Biochemist: An exposed methionine lies amid a hydrophobic patch on our target, a STAS domain-containing protein, with acidic side chains along one edge. The binder is an 87-residue helical miniprotein.

Target: MNQVRAQTRRQGDTAIIFVEGYLSGHSAGPLEDAFQEARGAEKILVVFREGDFLNSAGLAVLFDLILSAKEQGKGARIVEPSPHFRKVFRIMGLTEDIEIFETEEAALQGW

Starting binder: HDEDEDEEEEAERVIKKLRKALRILIAIVLQFDKGADPEHIMDALQAVKDFVKRAKKFKNPRVRRLVKLLLRLIDRIREFIAEEEEQ

Here is the predicted structure of the unmutated complex.
Amino acid sequence: MNQVRAQTRRQGDTAIIFVEGYLSGHSAGPLEDAFQEARGAEKILVVFREGDFLNSAGLAVLFDLILSAKEQGKGARIVEPSPHFRKVFRIMGLTEDIEIFETEEAALQGW
Amino acid sequence: HDEDEDEEEEAERVIKKLRKALRILIAIVLQFDKGADPEHIMDALQAVKDFVKRAKKFKNPRVRRLVKLLLRLIDRIREFIAEEEEQ
């Protein structure tokens, strides 16, 4: 099943967007909706689970949404679905712009 | 006014094409990570760079920011590949 789900929860000034499933350009609507729901938050944490998958089109949607949030002055962090995800960000030189964590607990420290 | 709407519509079309260019850059990185020939990767990066540079003529702030981002990403990817080839 090529569906993605995205649920937004608020904790103080942080919106936590929980993503589950296969993120592609065609299936990105739920993620876009979750970011719209989070528009009032000062900090956004996107949480993926081990086994979630993102193709290049889905990654591009994610990057566009996160970078747009950062342009608005919001904090942005990601809990990665796999170490390969971090390598792609490192090759592209994005790890200085977007903080990536292995766990939700680590990503929420200081937030 | 119709002229303002046409400019916004053109900017949106350009932004969609630039987002497609970002998708292509990510795909190129994935191919490099899987062992694709670095010479073919560099050729693909140059093709994307040439395309993105044509959008420099647009003054729309969102277009200009995305152009700058894409050109920076392309340069960083090329530098990463060049360093890997030296090792």
């Amino acid at each position: 099943m090529n569906q993605v789900r995205a649920q937004t929860r608020r904790q103080g000034d942080t919106a936590i967007i929980f993503v589950e499933g296969y993120l592609s350009g065609h299936s990105a609507g739920p993620l876009e909706d979750a970011f719209q729901e989070a528009r009032g938050a000062e900090k956004i944490l996107v949480v993926f689970r081990e086994g979630d998958f993102l193709n290049s089109a889905g990654l591009a949607v994610l990057f566009d949404l996160i970078l747009s949030a950062k342009e608005q002055g919001k904090g942005a962090r990601i809990v990665e679905p796999s170490p390969h995800f971090r390598k792609v960000f490192r090759i592209m030189g994005l790890t200085e712009d977007i903080e990536i964590f292995e766990t939700e607990e680590a990503a929420l420290q200081g937030w | 006014h119709d002229e303002d709407e046409d400019e916004e519509e053109e900017a949106e079309r350009v932004i969609k094409k630039l987002r497609k260019a970002l998708r292509i850059l990510i795909a190129i990185v994935l191919q490099f990570d899987k062992g694709a020939d670095p010479e073919h990767i560099m050729d693909a990066l140059q093709a994307v760079k040439d395309f993105v540079k044509r959008a420099k003529k647009f003054k729309n702030p969102r277009v200009r920011r995305l152009v700058k981002l894409l050109l920076r990403l392309i340069d960083r990817i090329r530098e990463f590949i060049a360093e890997e080839e030296e090792q």

Structural biologist: Its first and third helices cover that patch, around target M92. The structures and all effects on binding are computed predictions, not measurements.

Biochemist: The first mutant is D33→M + R76→K. Binder D33 hydrogen-bonds to target H84 and pairs with K87, while R76 hydrogen-bonds to the backbone of target G93. What happens?

Structural biologist: It ranks better, and both changes carry forward. M33 lies against target H84, K87, V88 and I91, while K76 touches G93 without the hydrogen bond. Wider hydrophobic coverage may help, though neither change is isolated.

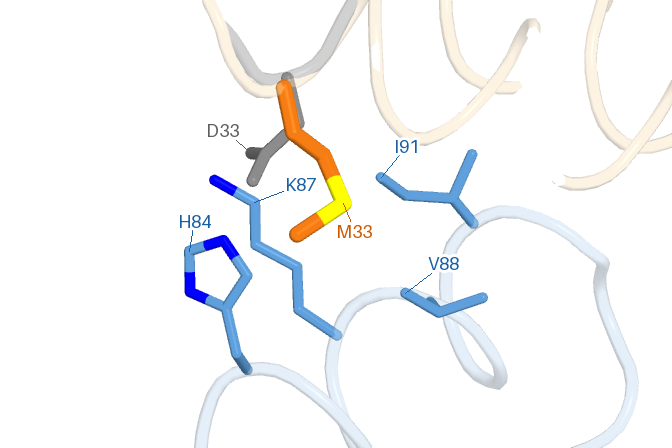
D33→M, with the old side chain gray, the new one orange, and target H84, K87, V88 and I91 blue. Throughout, dashed lines are the polar contacts of just the one model drawn; the discussion ignores those that don't recur across predictions.

Biochemist: And I26→V + I77→W? I26 nestles among target S56, L59, A60, F63 and M92; I77 meets target I91 and M92.

Structural biologist: This ranks far worse than the best design so far and is dropped. The binder has no reliable placement, so crowding by tryptophan is only a guess.

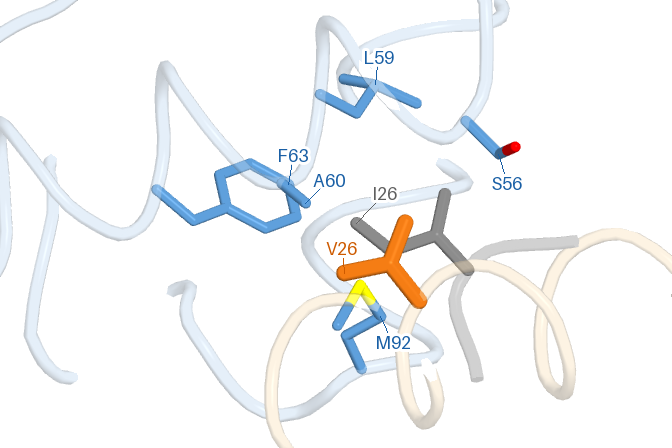
I26→V beside target S56, L59, A60, F63 and M92.

Biochemist: What about M33→Y + F80→K? Both old side chains touch target I91, and M33 also reaches H84, K87 and V88.

Structural biologist: Predicted binding weakens greatly, leaving no trustworthy pose. Tyrosine might fit poorly, or lysine's charge might be unwelcome beside isoleucine.

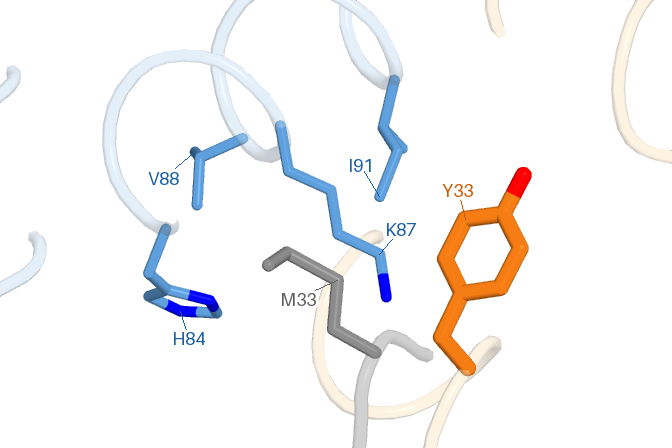
M33→Y beside target H84, K87, V88 and I91.

Biochemist: L69→I + I77→L swaps isomers, where L69 touches target L67 and I77 touches target I91 and M92.

Structural biologist: It ranks worse. I69 keeps target L67 and adds D97, but L77 loses M92, and binder M33 leaves target H84 and I91. Altered branching may shift how the helices sit.

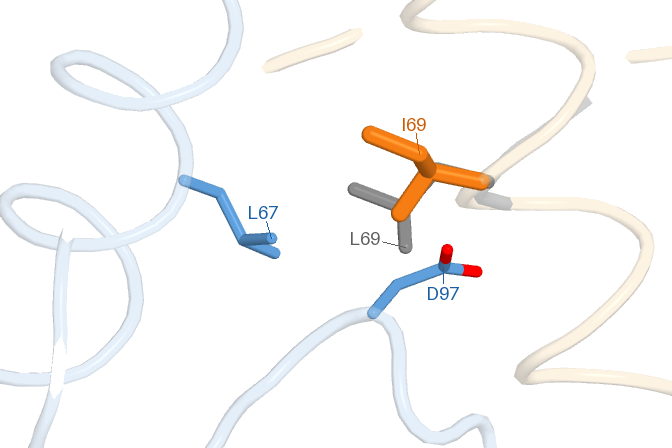
L69→I near target L67 and D97, with the old binder overlaid on the new pose.

Biochemist: How about I26→L + M33→A, at the contacts around target L59 and V88, respectively?

Structural biologist: That is expected to be a much weaker binder. Its placement is uncertain, but alanine probably cannot cover the surface that methionine does.

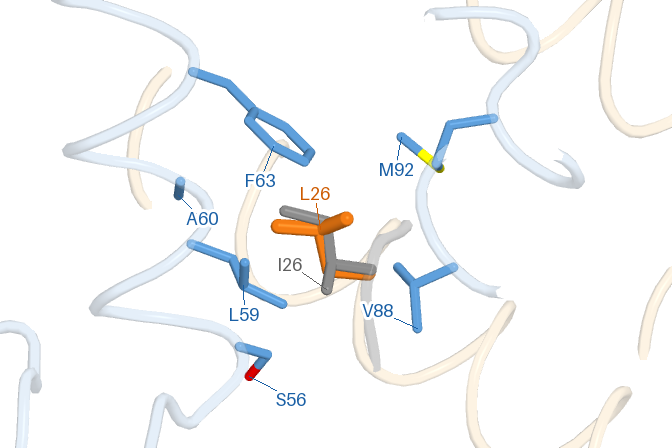
I26→L beside target S56, L59, A60, F63, V88 and M92.

Biochemist: Take L22→F + V29→I. L22 touches target F63; V29 rests on target V88, I91 and M92.

Structural biologist: It ranks far worse. F22 adds target L67 and M92, but I29 retains only I91, and binder M33 loses target H84 and I91. The extra bulk may lift part of the first helix.

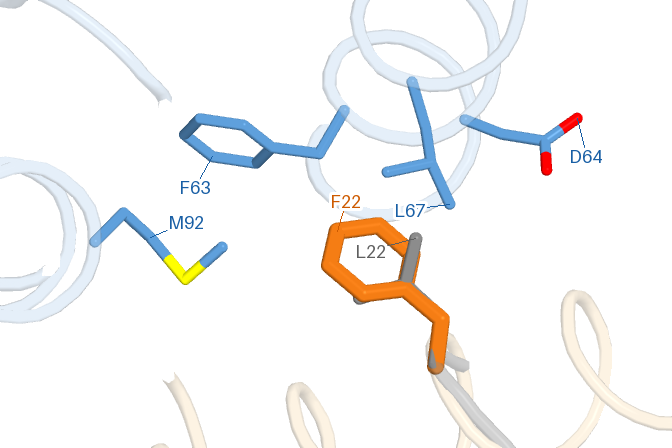
L22→F near target F63, D64, L67 and M92, with the old binder overlaid on the new pose.

Biochemist: And L30→S + F80→L, where L30 meets target S56 and F80 meets target I91?

Structural biologist: The pair is predicted to weaken binding sharply. No dependable pose emerges, though losing hydrophobic surface is a plausible cause.

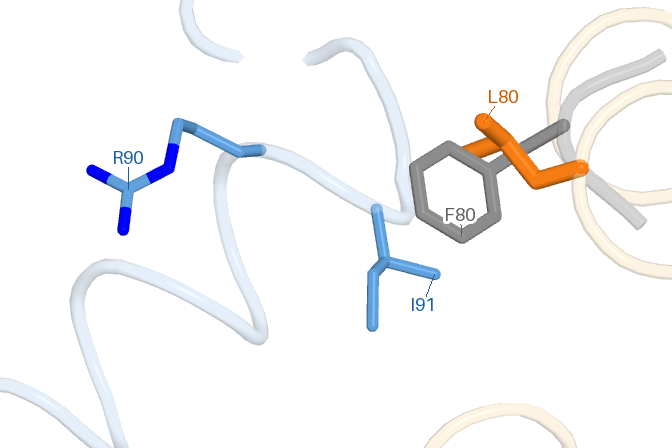
F80→L beside target R90 and I91.

Biochemist: F32 only grazes target I91. What does F32→N do?

Structural biologist: It ranks worse. N32 makes no lasting target contact, although binder K76 gains a salt bridge to target E96. The contacts explain little; perhaps the ring supports the binder's fold.

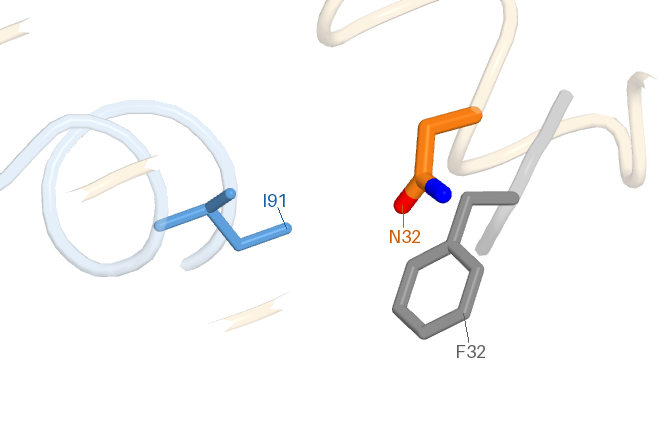
F32→N beside target I91.

Biochemist: What of I26→M + L73→H? I26 sits in the patch around target L59, and L73 touches target L94.

Structural biologist: Weaker binding is expected. M26 keeps the same partners, while H73 adds target F63 and M92, hydrogen-bonding to the latter's backbone. Burying a polar ring may cost more than that bond returns.

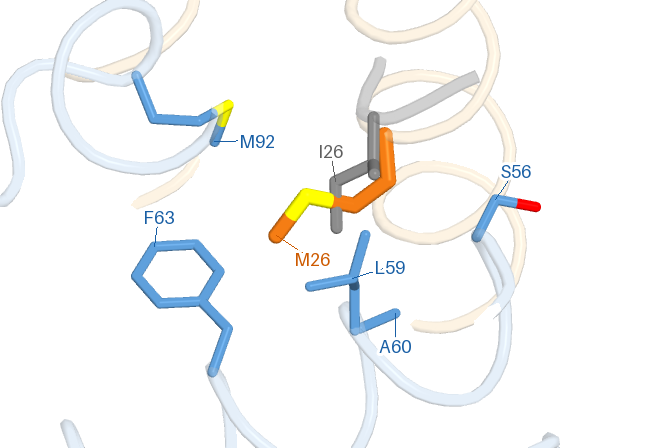
I26→M beside target S56, L59, A60, F63 and M92.

Biochemist: And R65→V + F80→W? R65 forms a salt bridge with target E71, and F80 leans on target I91.

Structural biologist: This ranks far worse, without a credible pose. Valine cannot form the bridge, and tryptophan may be too large.

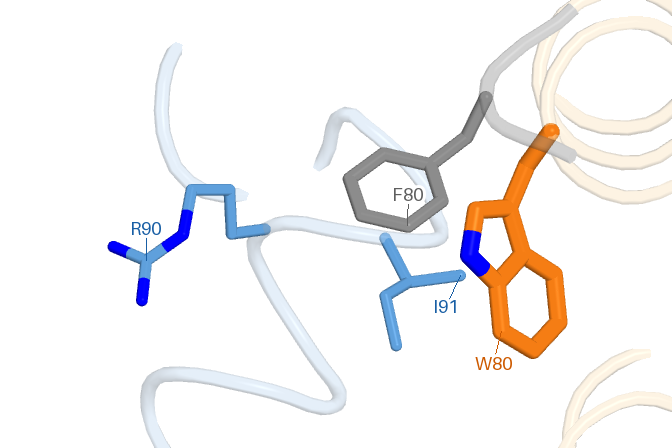
F80→W beside target R90 and I91.

Biochemist: L66 has no consistent target contact. How does L66→R fare?

Structural biologist: It is predicted to strengthen binding and is kept. R66 forms salt bridges with target D64 and E71, and hydrogen-bonds to S68 and the D64 backbone. Binder L30 loses target S56, but matching the acidic edge with a long, positive side chain probably outweighs that.

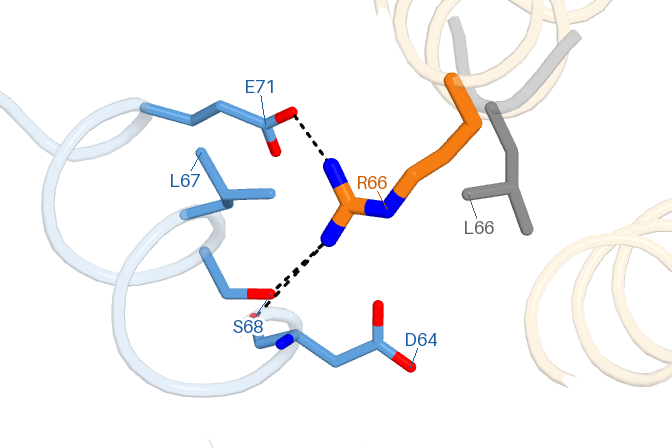
L66→R beside target D64, L67, S68 and E71.

Biochemist: What about I26→A + V29→T? Both old residues touch target M92, with I26 extending toward L59 and V29 toward V88.

Structural biologist: The ranking is essentially unchanged, so the mutant is set aside. A26 touches only target S56, T29 keeps valine's partners, and binder R65 loses its bridge. The contacts don't explain why those losses are tolerated.

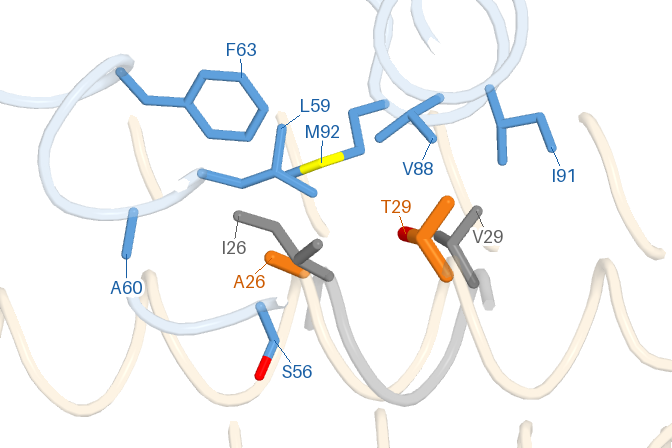
I26→A + V29→T beside target S56, L59, A60, F63, V88, I91 and M92.

Biochemist: Consider R23→E + L73→V. R23 lies against target S56 and A57, and L73 against target M92 and L94.

Structural biologist: It ranks better and becomes the best design so far. Both positions keep their partners, while target F63 trades binder I26 for L69. Glutamate might suit the partial positive charge where the target helix begins, but valine's fit could equally matter.

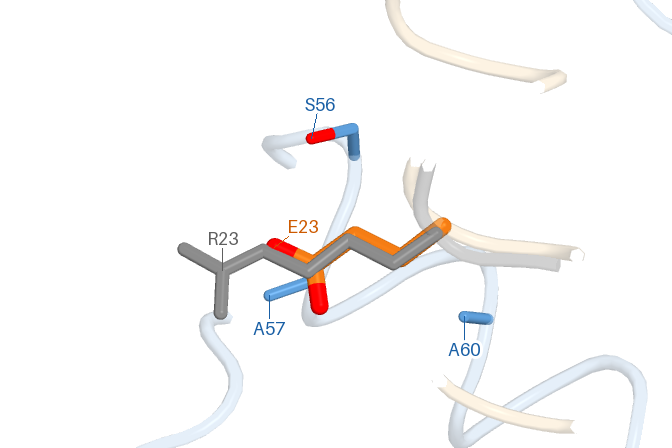
R23→E beside target S56, A57 and A60.

Biochemist: And R65→Q + K76→R, with R65 bridging to target E71 and K76 touching target G93?

Structural biologist: Predicted binding stays about level, and neither is kept. Q65 just brushes target E71, and R76 still meets G93. Binder R66 may make the lost bridge dispensable.

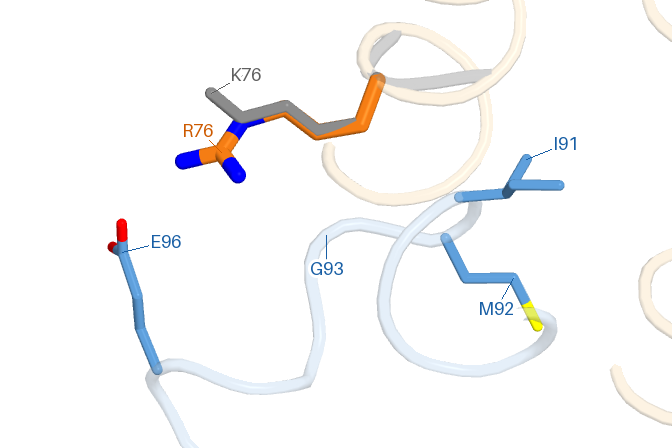
K76→R beside target I91, M92, G93 and E96.

Biochemist: How about V29→T + F80→H? V29 contacts target V88, I91 and M92, and F80 shares I91.

Structural biologist: This is expected to be a stronger binder, and both changes stay. Their partners are unchanged, so the contacts offer no clear reason. Similar shapes with more polarity may suit partly exposed positions.

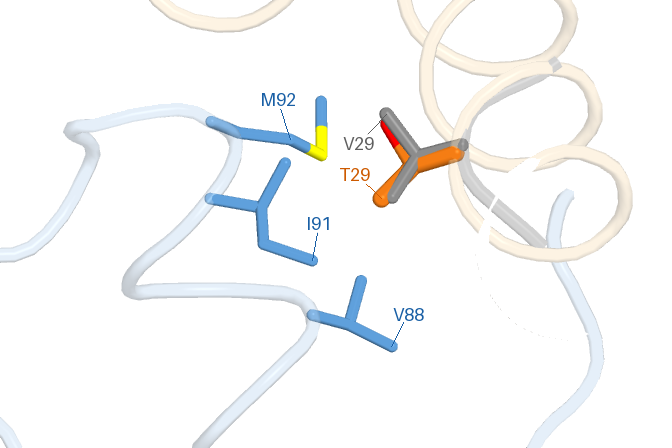
V29→T beside target V88, I91 and M92.

Biochemist: And L22→F + R65→Q? L22 touches target A60 and F63, while R65 pairs with target E71.

Structural biologist: It ranks worse. F22 adds target M92 and L94, but Q65 touches E71 without a bridge, and binder R62 and R72 lose bridges to target E71 and E96, respectively. The larger ring may displace neighboring contacts, as it may in the earlier F22 mutant.

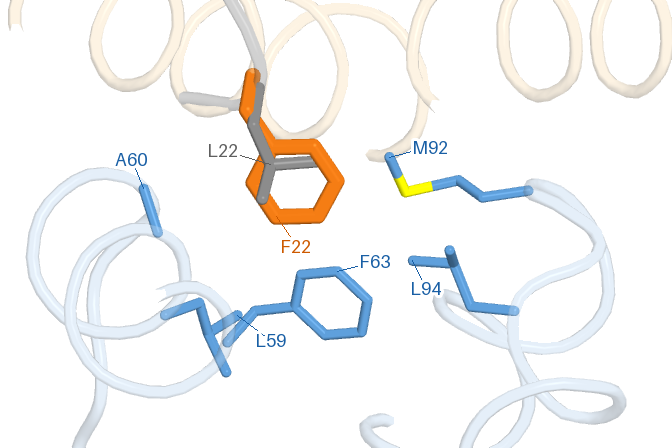
L22→F beside target L59, A60, F63, M92 and L94.

Biochemist: Which design is best overall?

Structural biologist: The one carrying R23→E + V29→T + D33→M + L66→R + L73→V + R76→K + F80→H, which ranks far better than the start.

Its sequence: HDEDEDEEEEAERVIKKLRKALEILIAITLQFMKGADPEHIMDALQAVKDFVKRAKKFKNPRVRRRVKLLLRVIDKIREHIAEEEEQ

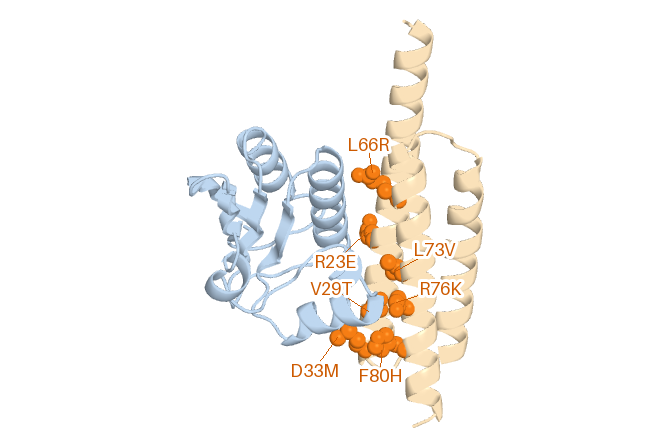
The final complex, with the target pale blue, the binder pale orange, and side chains that differ from the start as orange spheres.

Biochemist: So what does this target want?

Structural biologist: The predictions favor moderately sized aliphatic side chains at binder positions 22, 26, 69, 73 and 77, over the patch around target F63 and M92. Around target I91, they favor binder T29, F32, M33 and H80, and beside target S56, binder E23. Positive residues complement the acidic edge: most clearly binder R66 against target D64 and E71, with binder R72 and K76 near target E96.

They disfavor asparagine at binder position 32 and mutants with added bulk at 22, 29 or 77, tyrosine or alanine at 33, or lysine, leucine or tryptophan at 80. Apart from N32, those warnings come from paired changes, so individual blame remains uncertain.